The target is a bacterial polymerase nucleotidyl transferase domain-containing protein: MICSNYNKNQKRKLIGQVVDQIAAGFRPQKIILFGSYAYGKVNDDSDVDLLVVMESKKRPPARAVEVSKAIQYYPFAMDIMVRTPDEIRKRLRLKDPFFIEVIEKGKVLYEQ

The starting design is a 63-residue minibinder: SRLKEIFKALADQFRADGMDPLADILEQIIKIIDEGDEEGLRIYMKFYLRKYREELERRRRAQ

Computed backbone of the complex, before any changes:
Amino acid sequence: MICSNYNKNQKRKLIGQVVDQIAAGFRPQKIILFGSYAYGKVNDDSDVDLLVVMESKKRPPARAVEVSKAIQYYPFAMDIMVRTPDEIRKRLRLKDPFFIEVIEKGKVLYEQ
Amino acid sequence: SRLKEIFKALADQFRADGMDPLADILEQIIKIIDEGDEEGLRIYMKFYLRKYREELERRRRAQ
């Protein structure tokens, strides 16, 4: 991993490869990039933040672990949040400011 | 818990100061703590801190 040799576009290509690995393993409805890499200021310490939208009967922390295991290698710090479509709709109905921002400003990297 | 009490007090203070979006975020953090969702907590804390910095910057620019 050589972060000093990567510009923002090159880092986005690597993120796309991670997204492809997740999609192959889980066939989610959607994967959304949010946070610094989508609409914030990126520095060397910035995490890559992904919202994976898919059905699951597990509790949220177990979902994130499961998805993370499907990624064989990634050269950057990553936060993965996994939510079902119903959970997201519920948060939006409740006007949760986090999910409003992710849906309005996030970048959809994968969609069925 | 002690952490939830701190966040509730901060949320009440933010509402009193007219900063309802920050209060709303802290109330969601309290619910995430109740659910035992450690990754959600990390993500929402990062979100809260960014929104708080943005609010401080808006207030500085309005001076």

The target site combines nonpolar residues (Phe34, Met81, Pro97, Phe98 and Phe99) with acidic ones (Asp47, Asp49, Asp79, Asp96 and Glu101) and the basic Arg83 and Arg91. The binder meets it with its second and third helices and the loop between them. All structures and outcomes here come from a structural model and are plausible but untested predictions. Each mutant carries substitutions in the binder and is compared with the baseline, the best design up to that point.

## Mutant 1

What happens when G36M and F47N are made together?

The pair is predicted to impair binding severely. The binder's Phe47, in the third helix, lies against target Pro97, Phe98 and Glu101, whereas Asn47 only grazes Gly35, Ser36 and Asp49 in a shifted pose. In the binder's loop, Gly36 brushes target Pro61, but Met36 settles against Asp96 and Pro97. Binder Asp24 and Ile25 also leave Pro97. Either the missing ring or the bulkier loop could drive the rearrangement.

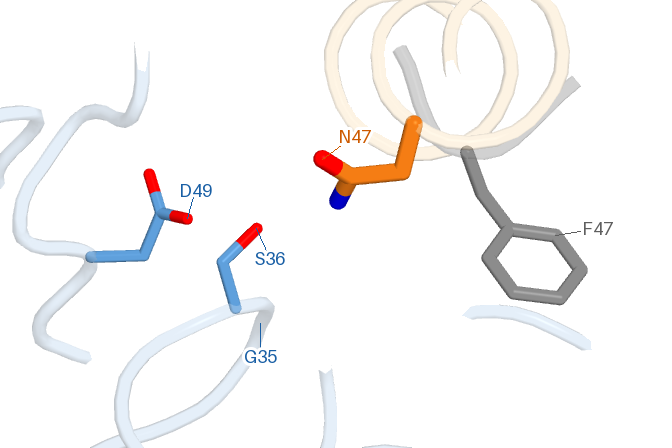
F47N near target Gly35, Ser36 and Asp49, with the old binder laid onto the new pose, the old side chain gray, the new one orange and target residues blue. Here and below, any dashes link polar atoms that lie close in one sampled model; the description keeps to bonds found in a majority of the models.

## Mutant 2

How does E39Q fare alongside F47R?

The calculation strongly disfavors this mutant and finds no reliable pose. In the binder's third helix, Gln39 removes a negative charge near target Asp79, while Arg47 puts a charged chain where a ring met Pro97 and Phe98. Losing that nonpolar contact is a plausible cause, though the substitutions cannot be separated.

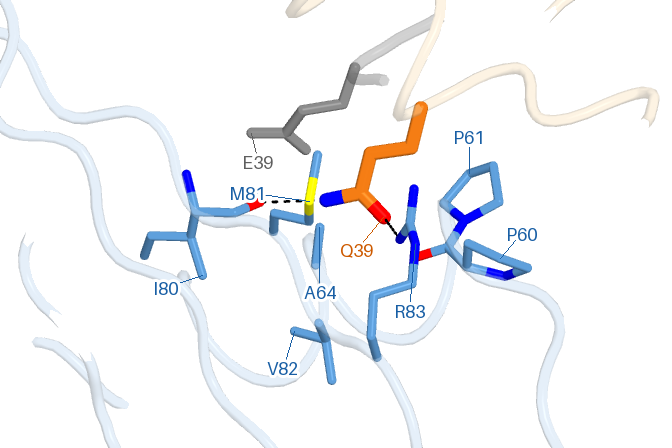
E39Q with target Pro60, Pro61, Ala64, Ile80, Met81 and Arg83.

## Mutant 3

What does G40A do in the third helix?

It is predicted to improve binding and joins the baseline. Like the glycine, the binder's Ala40 only skims target Met81 and Arg83. Elsewhere, binder Asp37 gains contact with target Pro60, and Asp24 loses Pro97. These changes explain little, but alanine suits helices better than glycine and may steady this one.

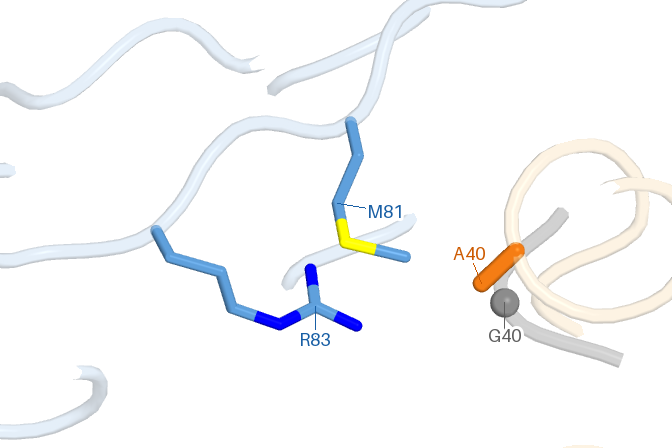
G40A beside target Met81 and Arg83.

## Mutant 4

What follows from adding a hydroxyl through F47Y?

The calculation disfavors it. The binder's Tyr47 keeps contact with target Phe98 and hydrogen-bonds to its backbone, but gives up Pro97 and Glu101. Binder Ile25 also comes away from Pro97. The new bond apparently does not make up for the packing lost around the proline.

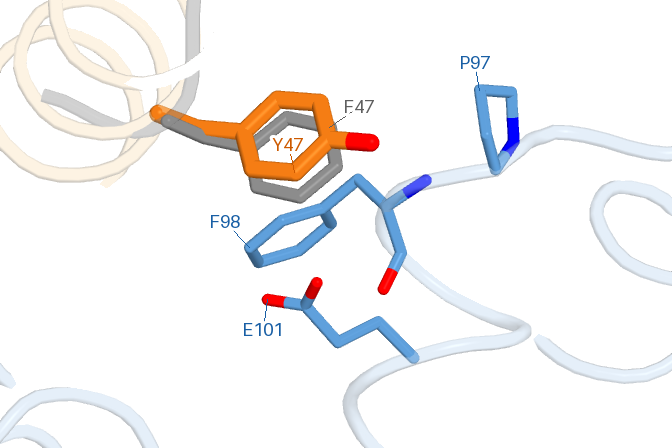
F47Y with target Pro97, Phe98 and Glu101.

## Mutant 5

What is the joint effect of E35A, R42N and Y44T?

Predicted binding is greatly impaired. In the third helix, the binder's Arg42 forms a salt bridge with target Asp79, while Asn42 makes no lasting contact. Binder Tyr44 rests against target Met81 and Phe98 and hydrogen-bonds to Asp96, but the short Thr44 hardly reaches Met81. In the second helix, Ala35 lacks the backbone hydrogen bond that Glu35 makes with target Arg59. Any of these losses could contribute.

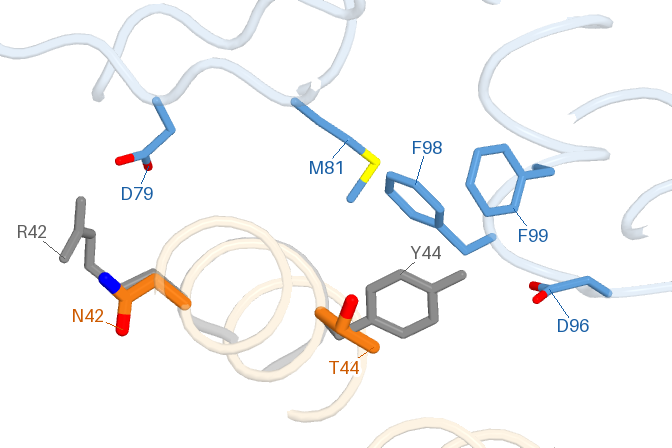
Y44T and R42N with target Asp79, Met81, Asp96, Phe98 and Phe99.

## Mutant 6

How does the calculation treat P21L, K31R and R42K together?

It favors them, and all three enter the baseline. In the binder's second helix, Leu21 sits against target Pro97, which Pro21 scarcely reaches. Binder Arg31 remains near the like-charged target Arg91, and Lys42 preserves the salt bridge to Asp79. Binder Gln28 and Tyr44 also close in on target Asp96. Better nonpolar cover for Pro97 is a reasonable explanation, but no substitution is tested alone.

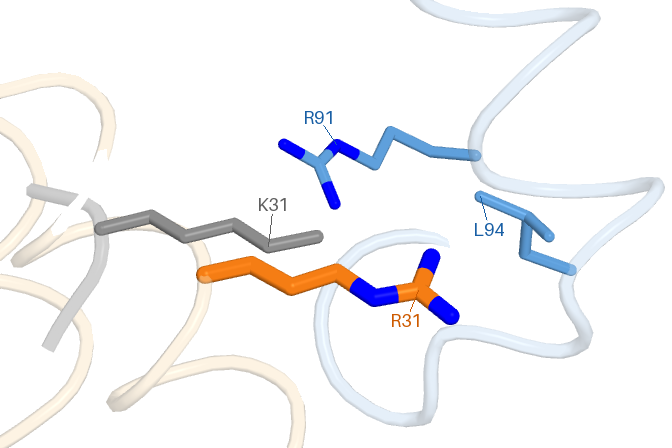
K31R near target Arg91 and Leu94.

## Mutant 7

What happens when Y44G removes a side chain?

Binding is predicted to be impaired. In this baseline, the binder's Tyr44 hydrogen-bonds to target Asp96 and lies against Phe98 and Phe99. Gly44 has no persistent contact. Tyrosine probably suits this spot because its ring meets the aromatic residues while its hydroxyl serves the acid. Glycine may also loosen the helix.

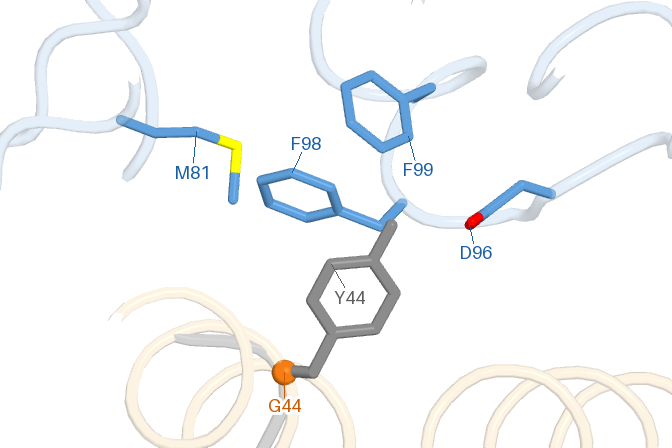
Y44G with target Met81, Asp96, Phe98 and Phe99.

## Mutant 8

How does I25Q play out in the second helix?

The calculation disfavors it by a wide margin. The binder's Gln25 touches target Pro97 just as Ile25 does, so the contacts alone do not explain the result. A polar amide may be a poor partner for the nonpolar proline ring, or isoleucine may help hold the binder's helices together.

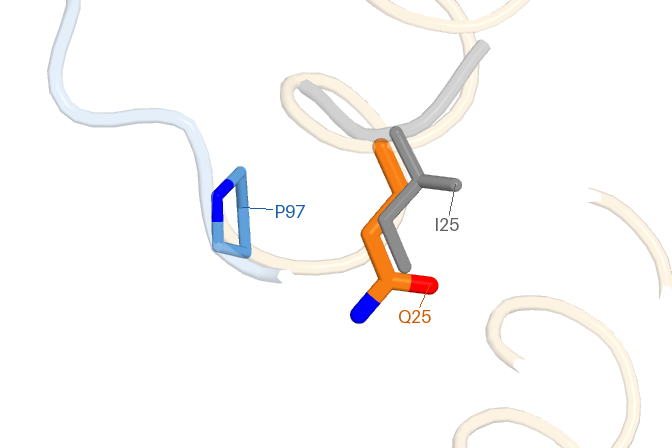
I25Q beside target Pro97.

## Mutant 9

What does an acidic side chain do in F47E?

It is predicted to impair binding sharply. The binder's Glu47 still meets target Phe98, but loses Pro97 and brings a negative charge close to Glu101. Repulsion probably compounds the loss of the ring's broad nonpolar surface.

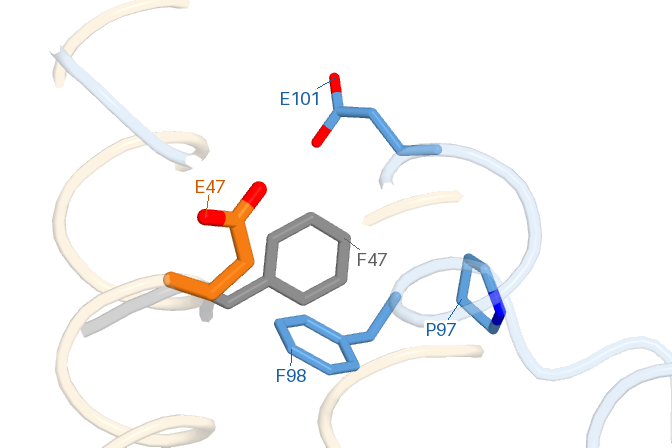
F47E with target Pro97, Phe98 and Glu101.

## Mutant 10

Where do R31I and E39M leave the design?

Predicted binding is essentially unchanged, and the baseline stands. The binder's Ile31 removes the positive charge near target Arg91 but finds no stable partner. Binder Glu39 only grazes target Ala64 and Ile80, whereas Met39 lies against Asp79. Binder Lys42 adds a salt bridge to target Asp47. The substitutions may each matter little, or their effects may cancel.

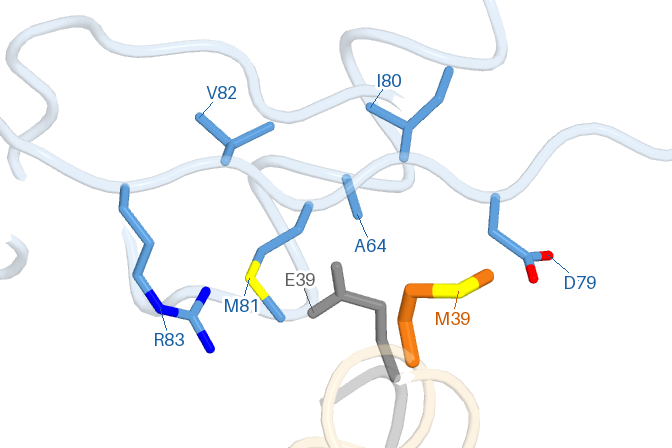
E39M with target Ala64, Asp79, Ile80, Met81 and Arg83.

## Mutant 11

What comes of exchanging one hydrophobic residue for another in F47I?

The substitution is heavily disfavored by the calculation, which yields no dependable pose. Isoleucine is shorter than phenylalanine and branches close to the backbone, so it may be unable to span target Pro97, Phe98 and Glu101. Binder position 47 seems to need a flat ring as well as nonpolar character.

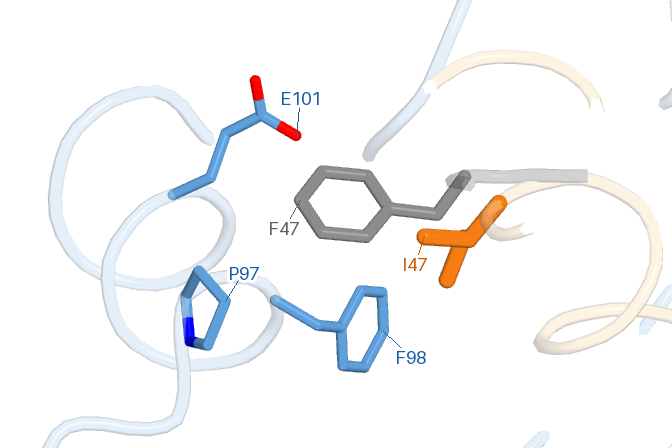
F47I with target Pro97, Phe98 and Glu101.

## Mutant 12

How does F47Y fare now that the baseline includes Leu21, Arg31 and Lys42?

The calculation finds little difference, so Phe47 stays. This time the binder's Tyr47 keeps both target Pro97 and Phe98 and hydrogen-bonds to the Pro97 backbone, although binder Ile25 again loses the proline. Keeping the ring against Pro97 may be why tyrosine is tolerated here. The same substitution can behave differently in another background.

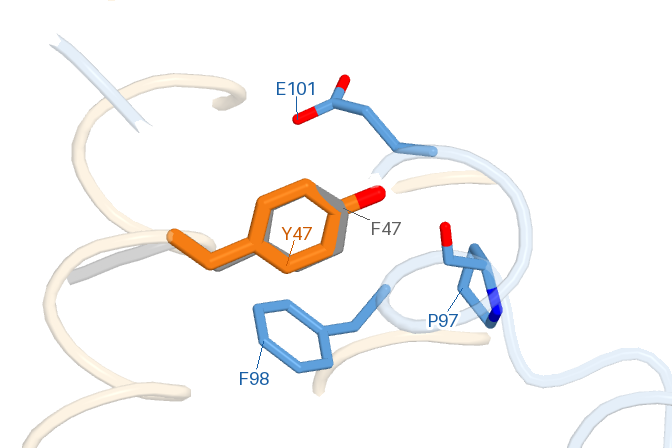
F47Y in the updated baseline, with target Pro97, Phe98 and Glu101.

## Mutant 13

What does a larger side chain do in A40L?

Impaired binding is the prediction. The binder's Ala40 sits lightly by target Met81 and Arg83, while Leu40 reaches Phe99. Meanwhile, binder Phe47 loses contact with target Glu101. The added bulk may nudge the third helix out of place, which would fit a position with room for a methyl group but little more.

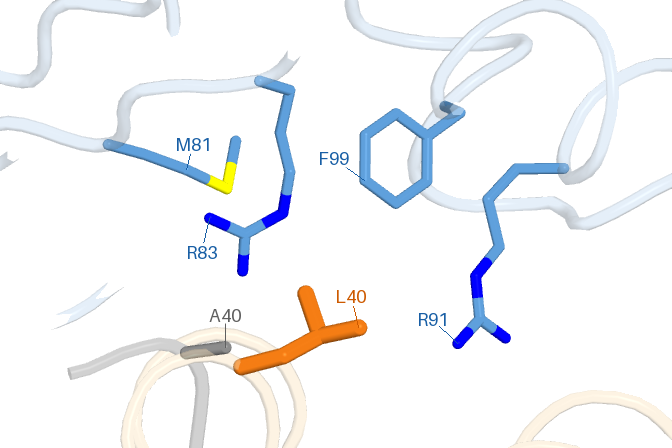
A40L with target Met81, Arg83, Arg91 and Phe99.

## Mutant 14

What results from pairing D24Q with K51P?

The mutant is predicted to impair binding drastically, and its pose is uncertain. In the baseline, the binder's Asp24 touches target Pro97, and Lys51 forms a salt bridge with Glu101. Proline removes that positive charge and is likely to distort the third helix. This makes K51P the likelier cause, although D24Q cannot be excluded.

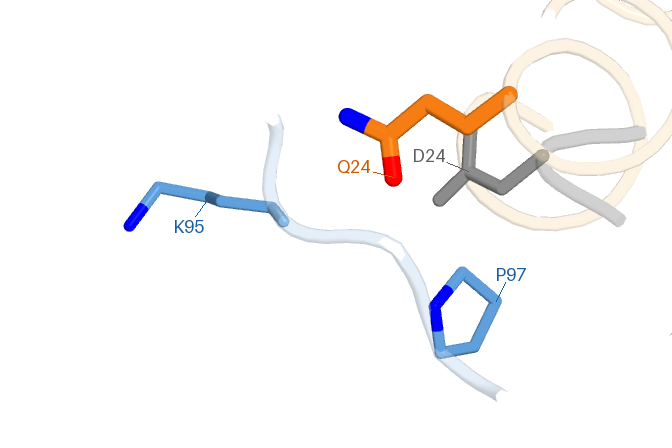
D24Q near target Lys95 and Pro97.

## Mutant 15

How does a positive charge fare in I25K?

The calculation strongly disfavors it. The binder's Lys25 still contacts target Pro97, but binder Leu21 loses the proline, and Gln28 loses Asp96 and its hydrogen bond to Arg91. A new salt bridge from binder Asp34 to target Arg59 does not appear to compensate. Together with I25Q, this suggests that position 25 needs a nonpolar side chain.

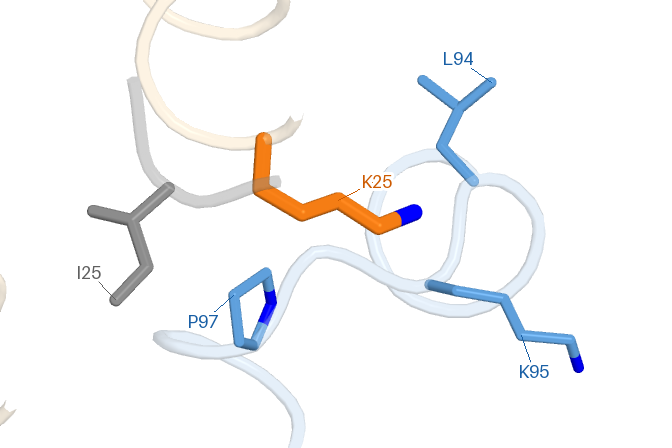
I25K with target Leu94, Lys95 and Pro97.

## Mutant 16

What happens when E39M is combined with I43L?

The pair is predicted to improve binding and is carried into the baseline. In the third helix, the binder's Leu43 keeps the isoleucine's contacts with target Phe34, Asp79, Met81 and Phe98 and also reaches Asp49. Binder Met39 again lies against target Asp79, and Lys42 gains the salt bridge to Asp47. Since E39M brings no net gain alongside R31I, a better fit by leucine may matter, but I43L is not isolated.

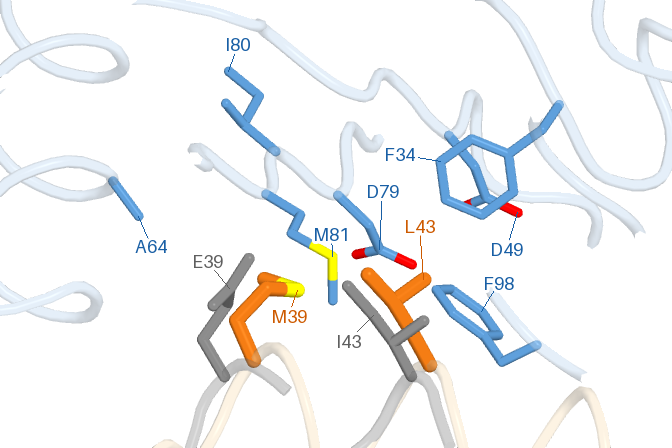
I43L and E39M with target Phe34, Asp49, Asp79, Met81 and Phe98.

## Mutant 17

What is the effect of Y44D?

It is strongly disfavored by the calculation, and no convincing pose emerges. The binder's Tyr44 hydrogen-bonds to target Asp96 and rests against Phe98. Aspartate lacks the ring and would probably repel Asp96, which may explain why it fares worse than glycine does.

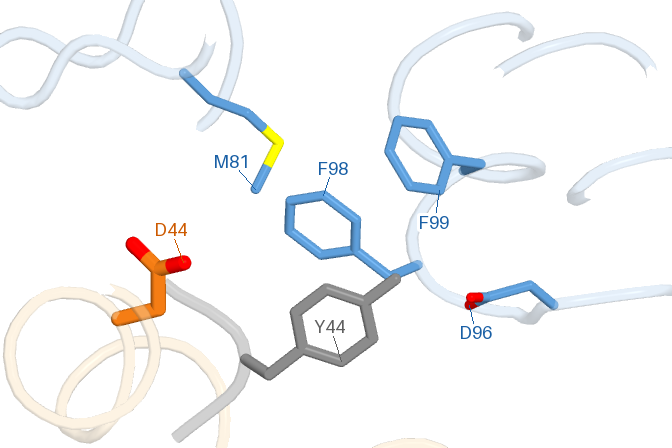
Y44D laid onto the earlier design's pose, with target Met81, Asp96, Phe98 and Phe99.

## The best design

Mutant 16 is the best overall. It carries P21L, K31R, E39M, G40A, R42K and I43L, has a confidently modelled interface, and is predicted to improve binding greatly over the start.

Its sequence is: SRLKEIFKALADQFRADGMDLLADILEQIIRIIDEGDEMALKLYMKFYLRKYREELERRRRAQ

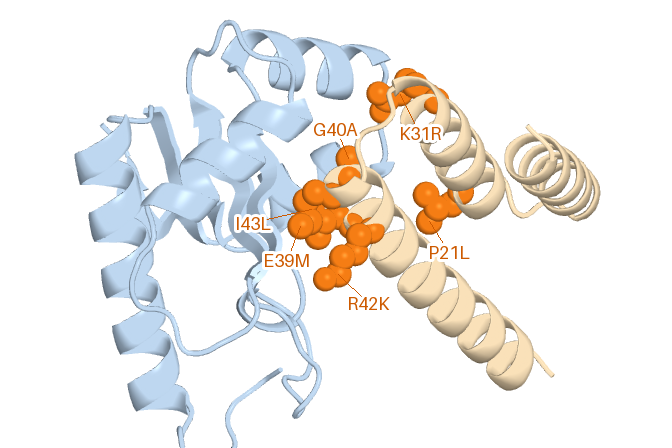
The final complex, with the target pale blue, the binder pale orange and the side chains that differ from the start as orange spheres.

## What this target wants

The predictions favor a nonpolar center supplied by the binder's third helix: Phe47 across target Pro97 and Phe98, Tyr44 against Phe98 with a hydrogen bond to Asp96, and Leu43 against Phe34, Met81 and Phe98. From the second helix, Ile25 and Leu21 cover Pro97. Alanine is preferred at binder position 40.

Around this center, the best design offers positive charges to the target's acids. Binder Lys42 pairs with Asp47 and Asp79, Lys46 with Asp49 and Asp79, Arg50 and Lys51 with Glu101, and Arg31 with Asp96. Binder Asp37 and Gln28 meet target Arg83 and Arg91, respectively, and the uncharged Met39 lies beside Asp79. The individual contributions of these outer residues are not established.

The predictions argue against removing the ring at binder position 44 or 47, placing an acid at either, making position 25 polar or charged, or enlarging position 40 to leucine. Tyrosine at 47 is tolerated at best, and proline within the third helix is a likely liability.